The target was orotidine 5'-phosphate decarboxylase, the enzyme that makes UMP in pyrimidine biosynthesis. The site combined helices bearing aromatic and aliphatic side chains with neighbouring loops rich in polar groups.

Target sequence: MRDRERLIVALDTSDLKQASRIVDLLAPHVGMFKVGMQLYYSHGPEAVREIMRRGAKVFLDLKLHDIPNTVARAVEVMVDLGVFMFNLHVAGGREMLKRAAETARSRAQEKGVQKPLILGVTVLTSLDEKALREEIGIPKPLRETVKDWAYMAKEAGLDGVVASAQEVELIRKVCGDDFVIVTPGIRPAWAEHGDQKRVTSPAEAVAAGATYLVVGRPVTAAPDPVEAVRKIMDEMEGL

Starting minibinder, 68 residues in four helices: SEEEKLREEAYELFAQLMRNPSNFATFMRLEEAIEKLGISWQEAYEEAQEYYEGGEEFEEALEEAEES

Co-folded model of the target and the binder:
């Protein structure tokens, strides 16, 4: 897979005109953009269609989490929109995951279109070991929880997971080389880290075995976003 | 009127969605209501913001939800 195909640019804004300008600028250089709740809920499905009309793939990041029948209907919406990938919470349980995977396959076949990739969200990166145990109530270590939930996602028929770079090698061991791993929280070596404690460079994420990397403000807020993307791709190649 | 009731339903669904953006079921109900009204999503969103006088509050709710 080419490096430009591995980079996902996050469009973390509710301003569709601004997002469209970023897509016009960056679509020749990256393969995919992430659309979240800000764009999708403020502009509806048109936000996705506008980006796709520009020739770009969409990762629709809504983290679906509901009873199985409701998620199945949501999955049909994702397939009909033509998104390249979307995600849902593994915490929704095995039945929800299986229904999502089955629905995506059957709906895509009905429509004669390519099935979107389904990514499981395991433990949110905002949660640490203490929060997982004390607030969520899971008595297992964080790394074991991520491992077990990634395996459950694969077993249920999902295509991959969202995972931090520190988790990628562990997930590869239990889920294999073909499992898709999308790694957020990427900070290039030349970008300010601020007070973030768990940042990952593009090179580190690729070396760990991530399939896709998600970058937001280091690219979208850069004085020259195209140059920022070029530098990130150089880092991914080890240059 | 039926149109007025449907508009109020859409506005309430937008408010519900802003309070709980993880609720995609609310989004799907809202999409159905907007379709019946025959207006665009953006037009309905702007009307709901004006109805509640809460345009900045909608945007802030979505930003916060996306960050979590």
């Amino acid at each position: 897979m080419r490096d430009r195909e591995r980079l996902i640019v996050a469009l973390d804004t509710s301003d569709l005109k601004q997002a469209s300008r970023i897509v016009d600028l960056l679509a020749p250089h990256v393969g995919m953009f992430k659309v979240g709740m800000q764009l999708y809920y403020s502009h509806g499905p048109e936000a996705v269609r506008e980006i796709m009309r520009r020739g770009a793939k969409v990762f629709l990041d809504l983290k679906l989490h509901d009873i199985p029948n409701t998620v199945a209907r949501a999955v049909e919406v994702m397939v009909d929109l033509g998104v390249f990938m979307f995600n849902l919470h593994v915490a929704g349980g095995r039945e929800m995951l299986k229904r999502a995977a089955e629905t995506a396959r059957s709906r895509a076949q009905e429509k004669g279109v390519q099935k979107p990739l389904i990514l499981g969200v395991t433990v949110l990166t905002s949660l640490d070991e203490k929060a997982l145990r004390e607030e969520i109530g899971i008595p297992k270590p964080l790394r074991e929880t991520v491992k077990d939930w990634a395996y459950m996602a694969k077993e249920a028929g999902l295509d991959g997971v969202v995972a931090s770079a520190q988790e990628v090698e562990l997930i590869r061991k239990v889920c294999g080389d073909d499992f898709v791993i999308v790694t957020p929280g990427i900070r290039p070596a030349w970008a300010e880290h601020g007070d973030q404690k768990r940042v990952t460079s593009p090179a580190e994420a690729v070396a760990a075995g991530a399939t896709y990397l998600v970058v937001g403000r280091p690219v979208t807020a850069a004085p020259d976003p195209v140059e920022a993307v070029r530098k990130i791709m150089d880092e991914m190649e080890g240059l | 009127s039926e149109e007025e009731k449907l508009r109020e339903e859409a506005y309430e669904l937008f408010a519900q969605l802003m309070r709980n953006p993880s609720n995609f079921a609310t989004f799907m109900r809202l999409e159905e209501a907007i379709e019946k009204l025959g207006i665009s999503w953006q037009e309905a969103y702007e009307e709901a913001q004006e109805y509640y006088e809460g345009g900045e509050e909608f945007e802030e709710a979505l930003e916060e939800a996306e960050e979590s």

Every structure and outcome here was computed, by comparing how modelled interfaces scored, and none was measured. Each step made three swaps in the binder's parent sequence, meaning the best design so far.

## Step 1: positions 17, 28 and 62

Leu17 to Tyr, Met28 to Gln and Leu62 to Ile gave far lower predicted affinity. Both leucines had rested against target Tyr41, with binder Leu62 also reaching target Met37 and Gln38, while Met28 lay against target Arg73. The variant could not be placed reliably, so its contacts were unknown.

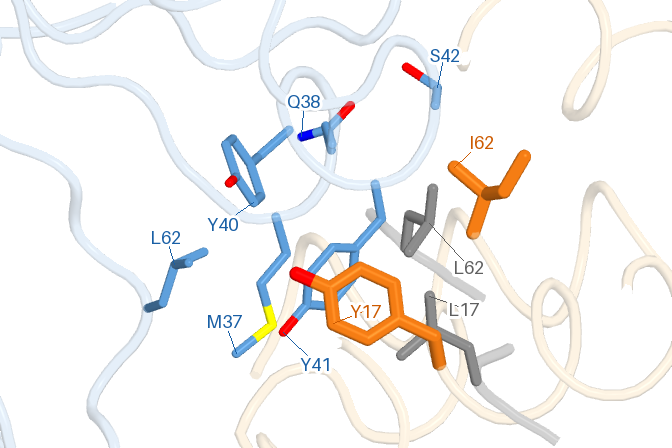
Leu17 to Tyr and Leu62 to Ile overlaid on the parent's pose near target Met37 and Tyr41, with old side chains gray, new ones orange and target residues blue. These views use one predicted model apiece and draw its polar contacts as dashes; the text counts only contacts that most of the models share.

## Step 2: positions 18, 21 and 62

Met18 to Leu, Pro21 to Trp and Leu62 to Phe scored far below the parent sequence, with no dependable pose. The binder's loop residue Pro21 had touched target Met37 and hydrogen-bonded through its backbone to target Tyr41. Replacing a compact, rigid ring with tryptophan may have distorted that loop.

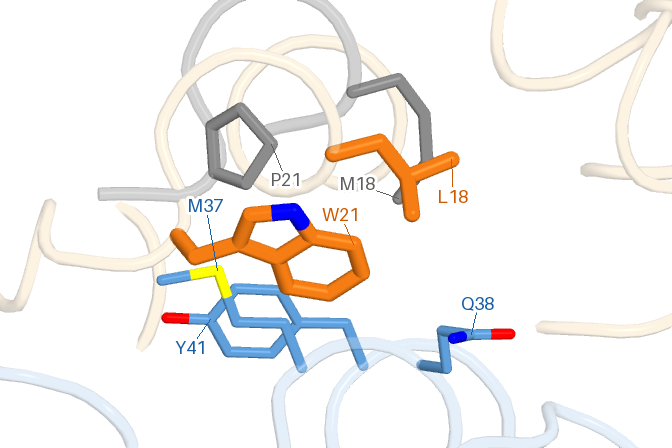
Pro21 to Trp and Met18 to Leu on the parent's pose, beside target Met37 and Tyr41.

## Step 3: positions 17, 21 and 45

Leu17 to Val, Pro21 to Val and Tyr45 to Ser were predicted to destabilize the complex severely. The original residues had covered target Met37, Tyr41 and Ser42. No trustworthy arrangement emerged, but shorter side chains at binder positions 17 and 45 plausibly thinned that cover.

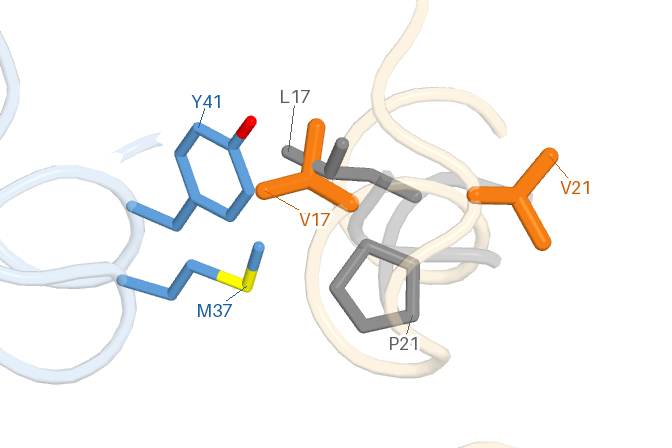
Pro21 to Val and Leu17 to Val on the parent's pose, near target Met37 and Tyr41.

## Step 4: positions 41, 42 and 66

Predicted affinity was much lower with Trp41 to Gln, Gln42 to Tyr and Glu66 to Thr. In the binder's third helix, Trp41 had hydrogen-bonded to the backbone of target Tyr41 and, like Gln42, leaned on target His43. Glu66 had bonded to target Gln38. Disturbing these together may explain why the binder's placement became uncertain.

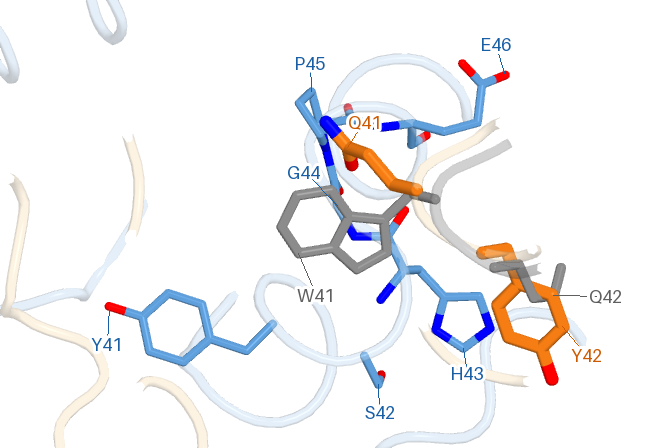
Trp41 to Gln and Gln42 to Tyr on the parent's pose, by target Tyr41 and His43.

## Step 5: positions 59, 63 and 66

Glu59 to Asp, Glu63 to Ala and Glu66 to Asp left predicted affinity essentially unchanged, and the parent sequence stayed. On the binder's fourth helix, Ala63 still met target Gln38. Asp66 lost the bond to that residue's side chain but bonded to the backbone of target Met37 and Gln38, apparently an even trade.

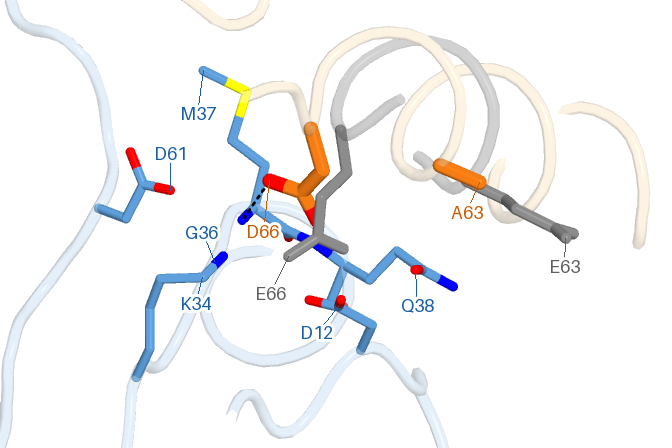
Glu66 to Asp and Glu63 to Ala near target Gly36, Met37 and Gln38.

## Step 6: positions 17, 63 and 68

Leu17 to Ile, Glu63 to Gly and Ser68 to Glu scored far below the parent sequence, leaving the pose unresolved. Isoleucine branches closer to the backbone than leucine and may have fitted target Tyr41 poorly. Glycine could also have weakened the binder helix facing target Gln38.

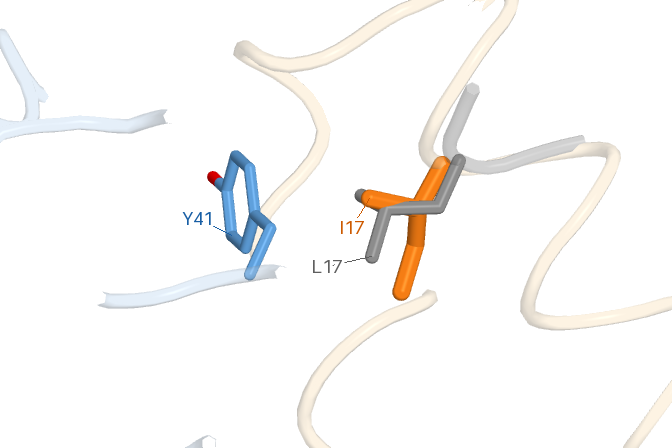
Leu17 to Ile beside target Tyr41.

## Step 7: positions 27, 59 and 63

Phe27 to Tyr, Glu59 to Asp and Glu63 to Arg gave higher predicted affinity, and all three entered the parent sequence. On the binder's second helix, Tyr27 kept the packing against target Tyr40 and Tyr41, let go of Gly44 and Pro45, and gained a hydrogen bond to Tyr40. Binder Arg63 stayed against target Gln38, and binder Met28 newly reached target Val77. The added hydroxyl was a plausible cause, though it was not tested alone.

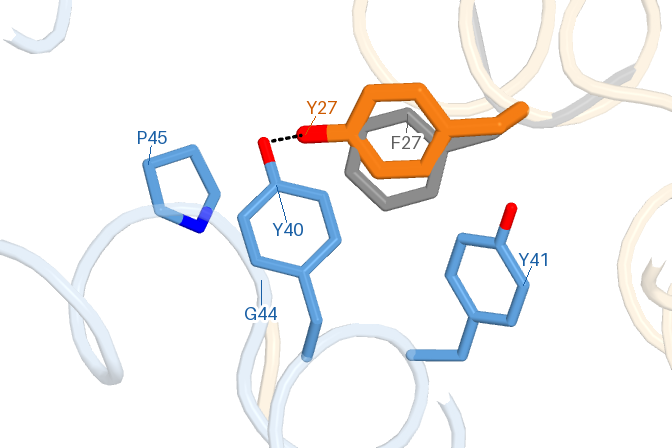
Phe27 to Tyr among target Tyr40, Tyr41, Gly44 and Pro45.

## Step 8: positions 14, 27 and 42

Phe14 to Gly, Tyr27 to Pro and Gln42 to Arg were predicted to destabilize the complex greatly. No reliable pose remained. Proline could not reproduce Tyr27's contacts with target Tyr40 and Tyr41, and both proline and glycine tend to disrupt helices, so the fold itself may have suffered.

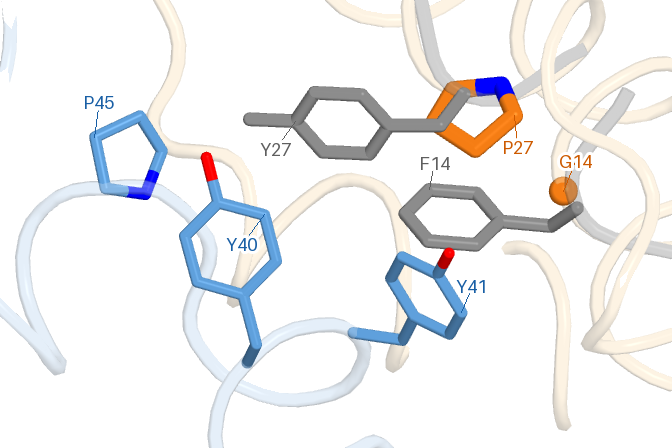
Tyr27 to Pro and Phe14 to Gly on the parent's pose, near target Tyr40 and Tyr41.

## Step 9: positions 17, 31 and 66

With Leu17 to Tyr, Glu31 to Asn and Glu66 to Leu, predicted affinity was far lower and the placement unclear. Leucine's side chain could not replace Glu66's hydrogen bonds to target Met37 and Gln38, although crowding by Tyr17 near target Tyr41 was also possible.

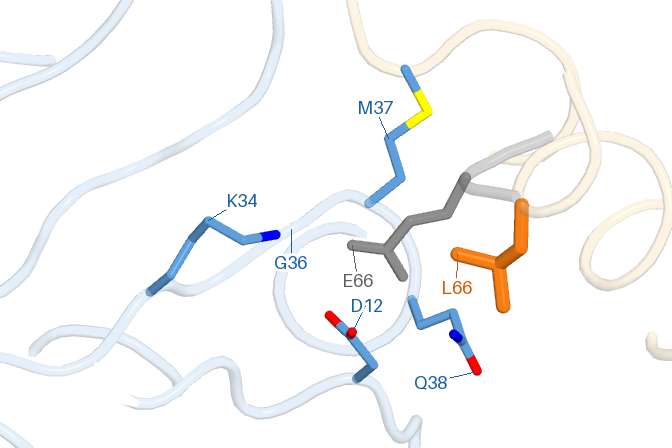
Glu66 to Leu on the parent's pose, by target Gly36, Met37 and Gln38.

## Step 10: positions 14, 62 and 65

Phe14 to Trp, Leu62 to Ile and Ala65 to Ile scored far below the parent sequence. Binder Phe14 and Ala65 had only grazed target Tyr41 and Met37, respectively. Extra bulk there, or altered branching at binder position 62, may have spoiled the fit, but no credible pose was available to check.

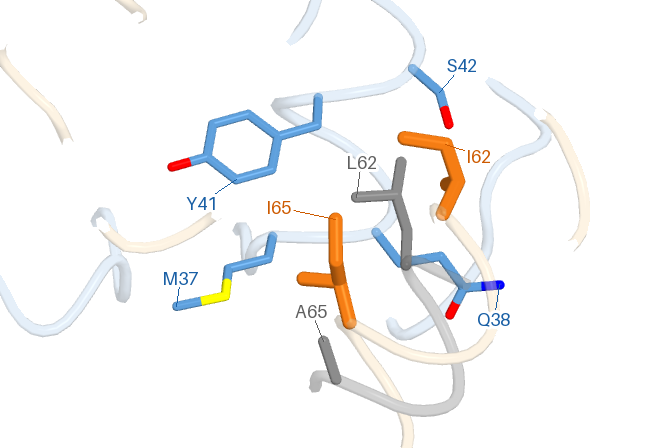
Leu62 to Ile and Ala65 to Ile near target Met37, Gln38 and Tyr41.

## Step 11: positions 24, 27 and 62

Phe24 to Ile, Tyr27 to Gln and Leu62 to Val sharply lowered predicted affinity. Binder Phe24 had occupied a hydrophobic patch formed by target Leu62, Leu64, Ala74, Val77 and Met78. The variant found no clear placement, perhaps because losing two aromatic rings and shortening a leucine removed too much packing surface.

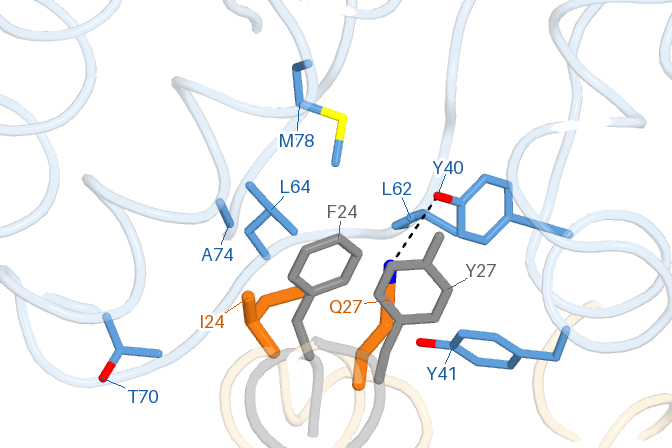
Phe24 to Ile and Tyr27 to Gln near target Tyr40, Leu64 and Met78.

## Step 12: positions 24, 25 and 66

Phe24 to Tyr, Ala25 to Ser and Glu66 to Asp scored below the parent sequence. Binder Ser25 gained hydrogen bonds to target Asp66, but Tyr24 lost touch with target Leu62 and Val77, suggesting that a hydroxyl suited this greasy patch poorly. Binder Met28 also left target Val77, and binder Glu67 approached the like-charged target Asp195.

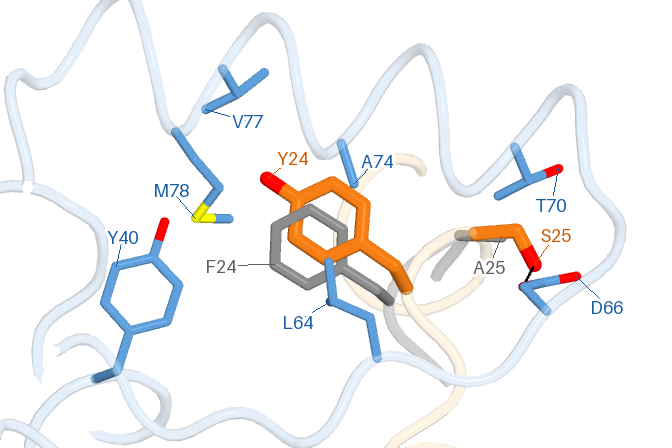
Phe24 to Tyr and Ala25 to Ser near target Leu64, Asp66 and Met78.

## Step 13: positions 17, 45 and 62

Leu17 to Tyr, Tyr45 to Phe and Leu62 to Gln were predicted to destabilize the complex heavily. Both leucines had flanked target Tyr41, and Tyr45 had met target Ser42. The new contacts could not be read, but making one leucine bulkier and the other polar likely upset that packing.

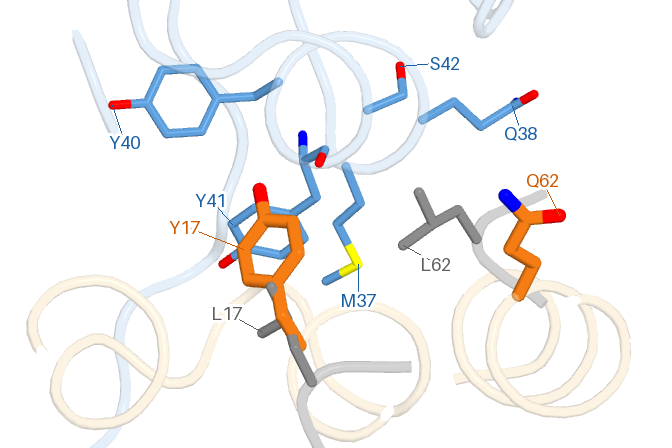
Leu62 to Gln and Leu17 to Tyr on the parent's pose, around target Gln38 and Tyr41.

## Step 14: positions 31, 63 and 66

Predicted affinity was far lower after Glu31 to Arg, Arg63 to Gln and Glu66 to Leu, and the pose was indeterminate. Glu31 had only brushed target Pro45, whereas Arg63 and Glu66 both engaged target Gln38. As in step 9, lost hydrogen bonding at binder position 66 was a reasonable but unproven suspect.

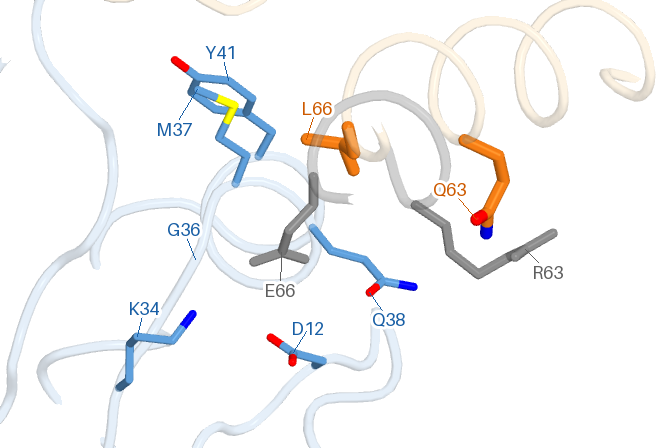
Glu66 to Leu and Arg63 to Gln beside target Met37 and Gln38.

## Step 15: positions 17, 23 and 31

Leu17 to Met, Asn23 to Ile and Glu31 to Ala scored far below the parent sequence, without a convincing pose. Only Leu17 had made substantial contact, with target Tyr41, and methionine is a mild replacement. The contacts did not explain so large a loss.

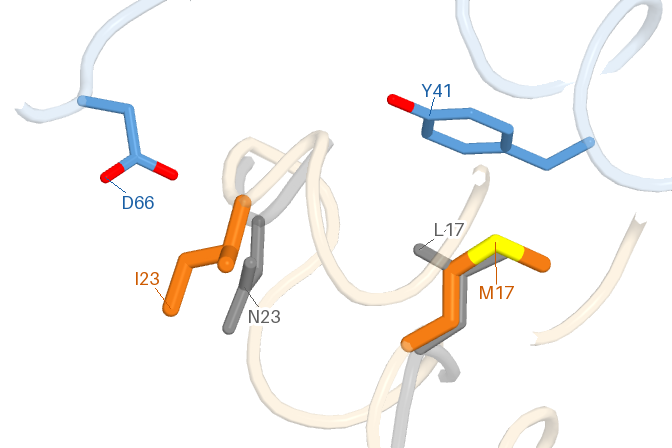
Leu17 to Met and Asn23 to Ile near target Tyr41 and Asp66.

## Step 16: positions 24, 25 and 66

Phe24 to Trp, Ala25 to Ser and Glu66 to Asp were predicted to stabilize the complex and were carried forward. Trp24 retained the whole hydrophobic patch, reached target Tyr40, and hydrogen-bonded to target Tyr41 and, through its backbone, target Asp66. Binder Ser22 also bonded to the backbone of target Lys63.

This variant differed from step 12 only at position 24, which isolated tryptophan's advantage over tyrosine. Its larger ring probably filled the patch better without introducing a hydroxyl.

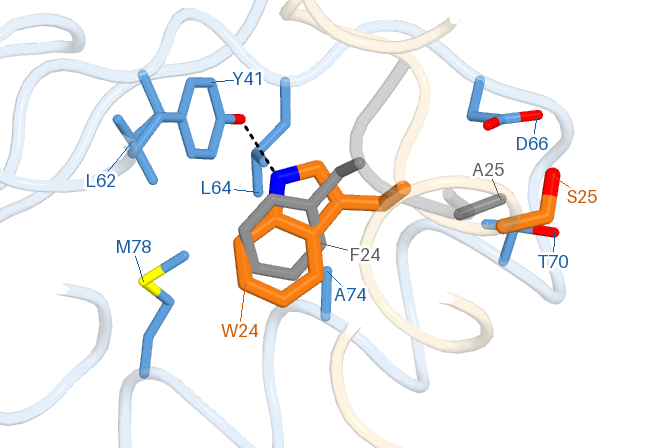
Phe24 to Trp and Ala25 to Ser among target Tyr41, Leu64, Asp66 and Met78.

## Step 17: positions 23, 28 and 62

Asn23 to Ser, Met28 to Glu and Leu62 to Phe scored above the parent sequence and were kept. Glu28 formed a salt bridge with target Arg73, where methionine had simply packed, and Phe62 preserved contact with target Met37, Gln38 and Tyr41. Binder Asp59 gained hydrogen bonds to target Ser14 and Gln38, while Trp24 lost its contacts with target Tyr40 and Tyr41.

Charge pairing plausibly helped, though no swap was isolated. Phe62's acceptance here suggested that step 2 had suffered from its other swaps or its different background.

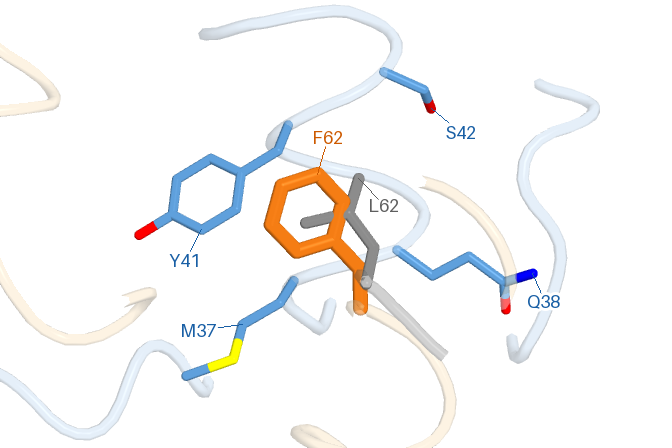
Leu62 to Phe beside target Met37, Gln38, Tyr41 and Ser42.

## What the predictions favored

Step 17 produced the best design, with predicted affinity far higher than at the start.

Final sequence: SEEEKLREEAYELFAQLMRNPSSWSTYERLEEAIEKLGISWQEAYEEAQEYYEGGEEFDEAFREADES

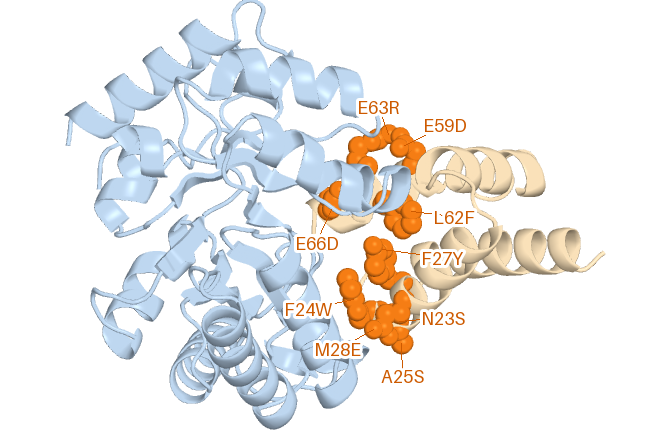
The whole final complex, with the target pale blue, the binder pale orange and side chains that differ from the start as orange spheres.

The predictions favored a large aromatic at binder position 24, preferably tryptophan, against target Leu64, Ala74, Val77 and Met78. They also favored surrounding target Tyr41 with binder Leu17, Pro21, Tyr27, Trp41, Tyr45 and leucine or phenylalanine at 62. Polar contacts completed the best model: binder Glu28 paired with target Arg73, binder Ser25 bonded to target Asp66, and binder Asp66 bonded to the backbone of target Met37 and Gln38. Glutamate also served at that last position, despite the nearby acidic target Asp12.

The predictions argued against tyrosine at binder position 24, glycine or proline within the contacting helices, leucine or threonine at 66, isoleucine, valine or glutamine at 62, and replacing Leu17, Pro21 or Trp41. Only the first of these rested on a direct comparison, and the rest were cautions drawn from combined swaps.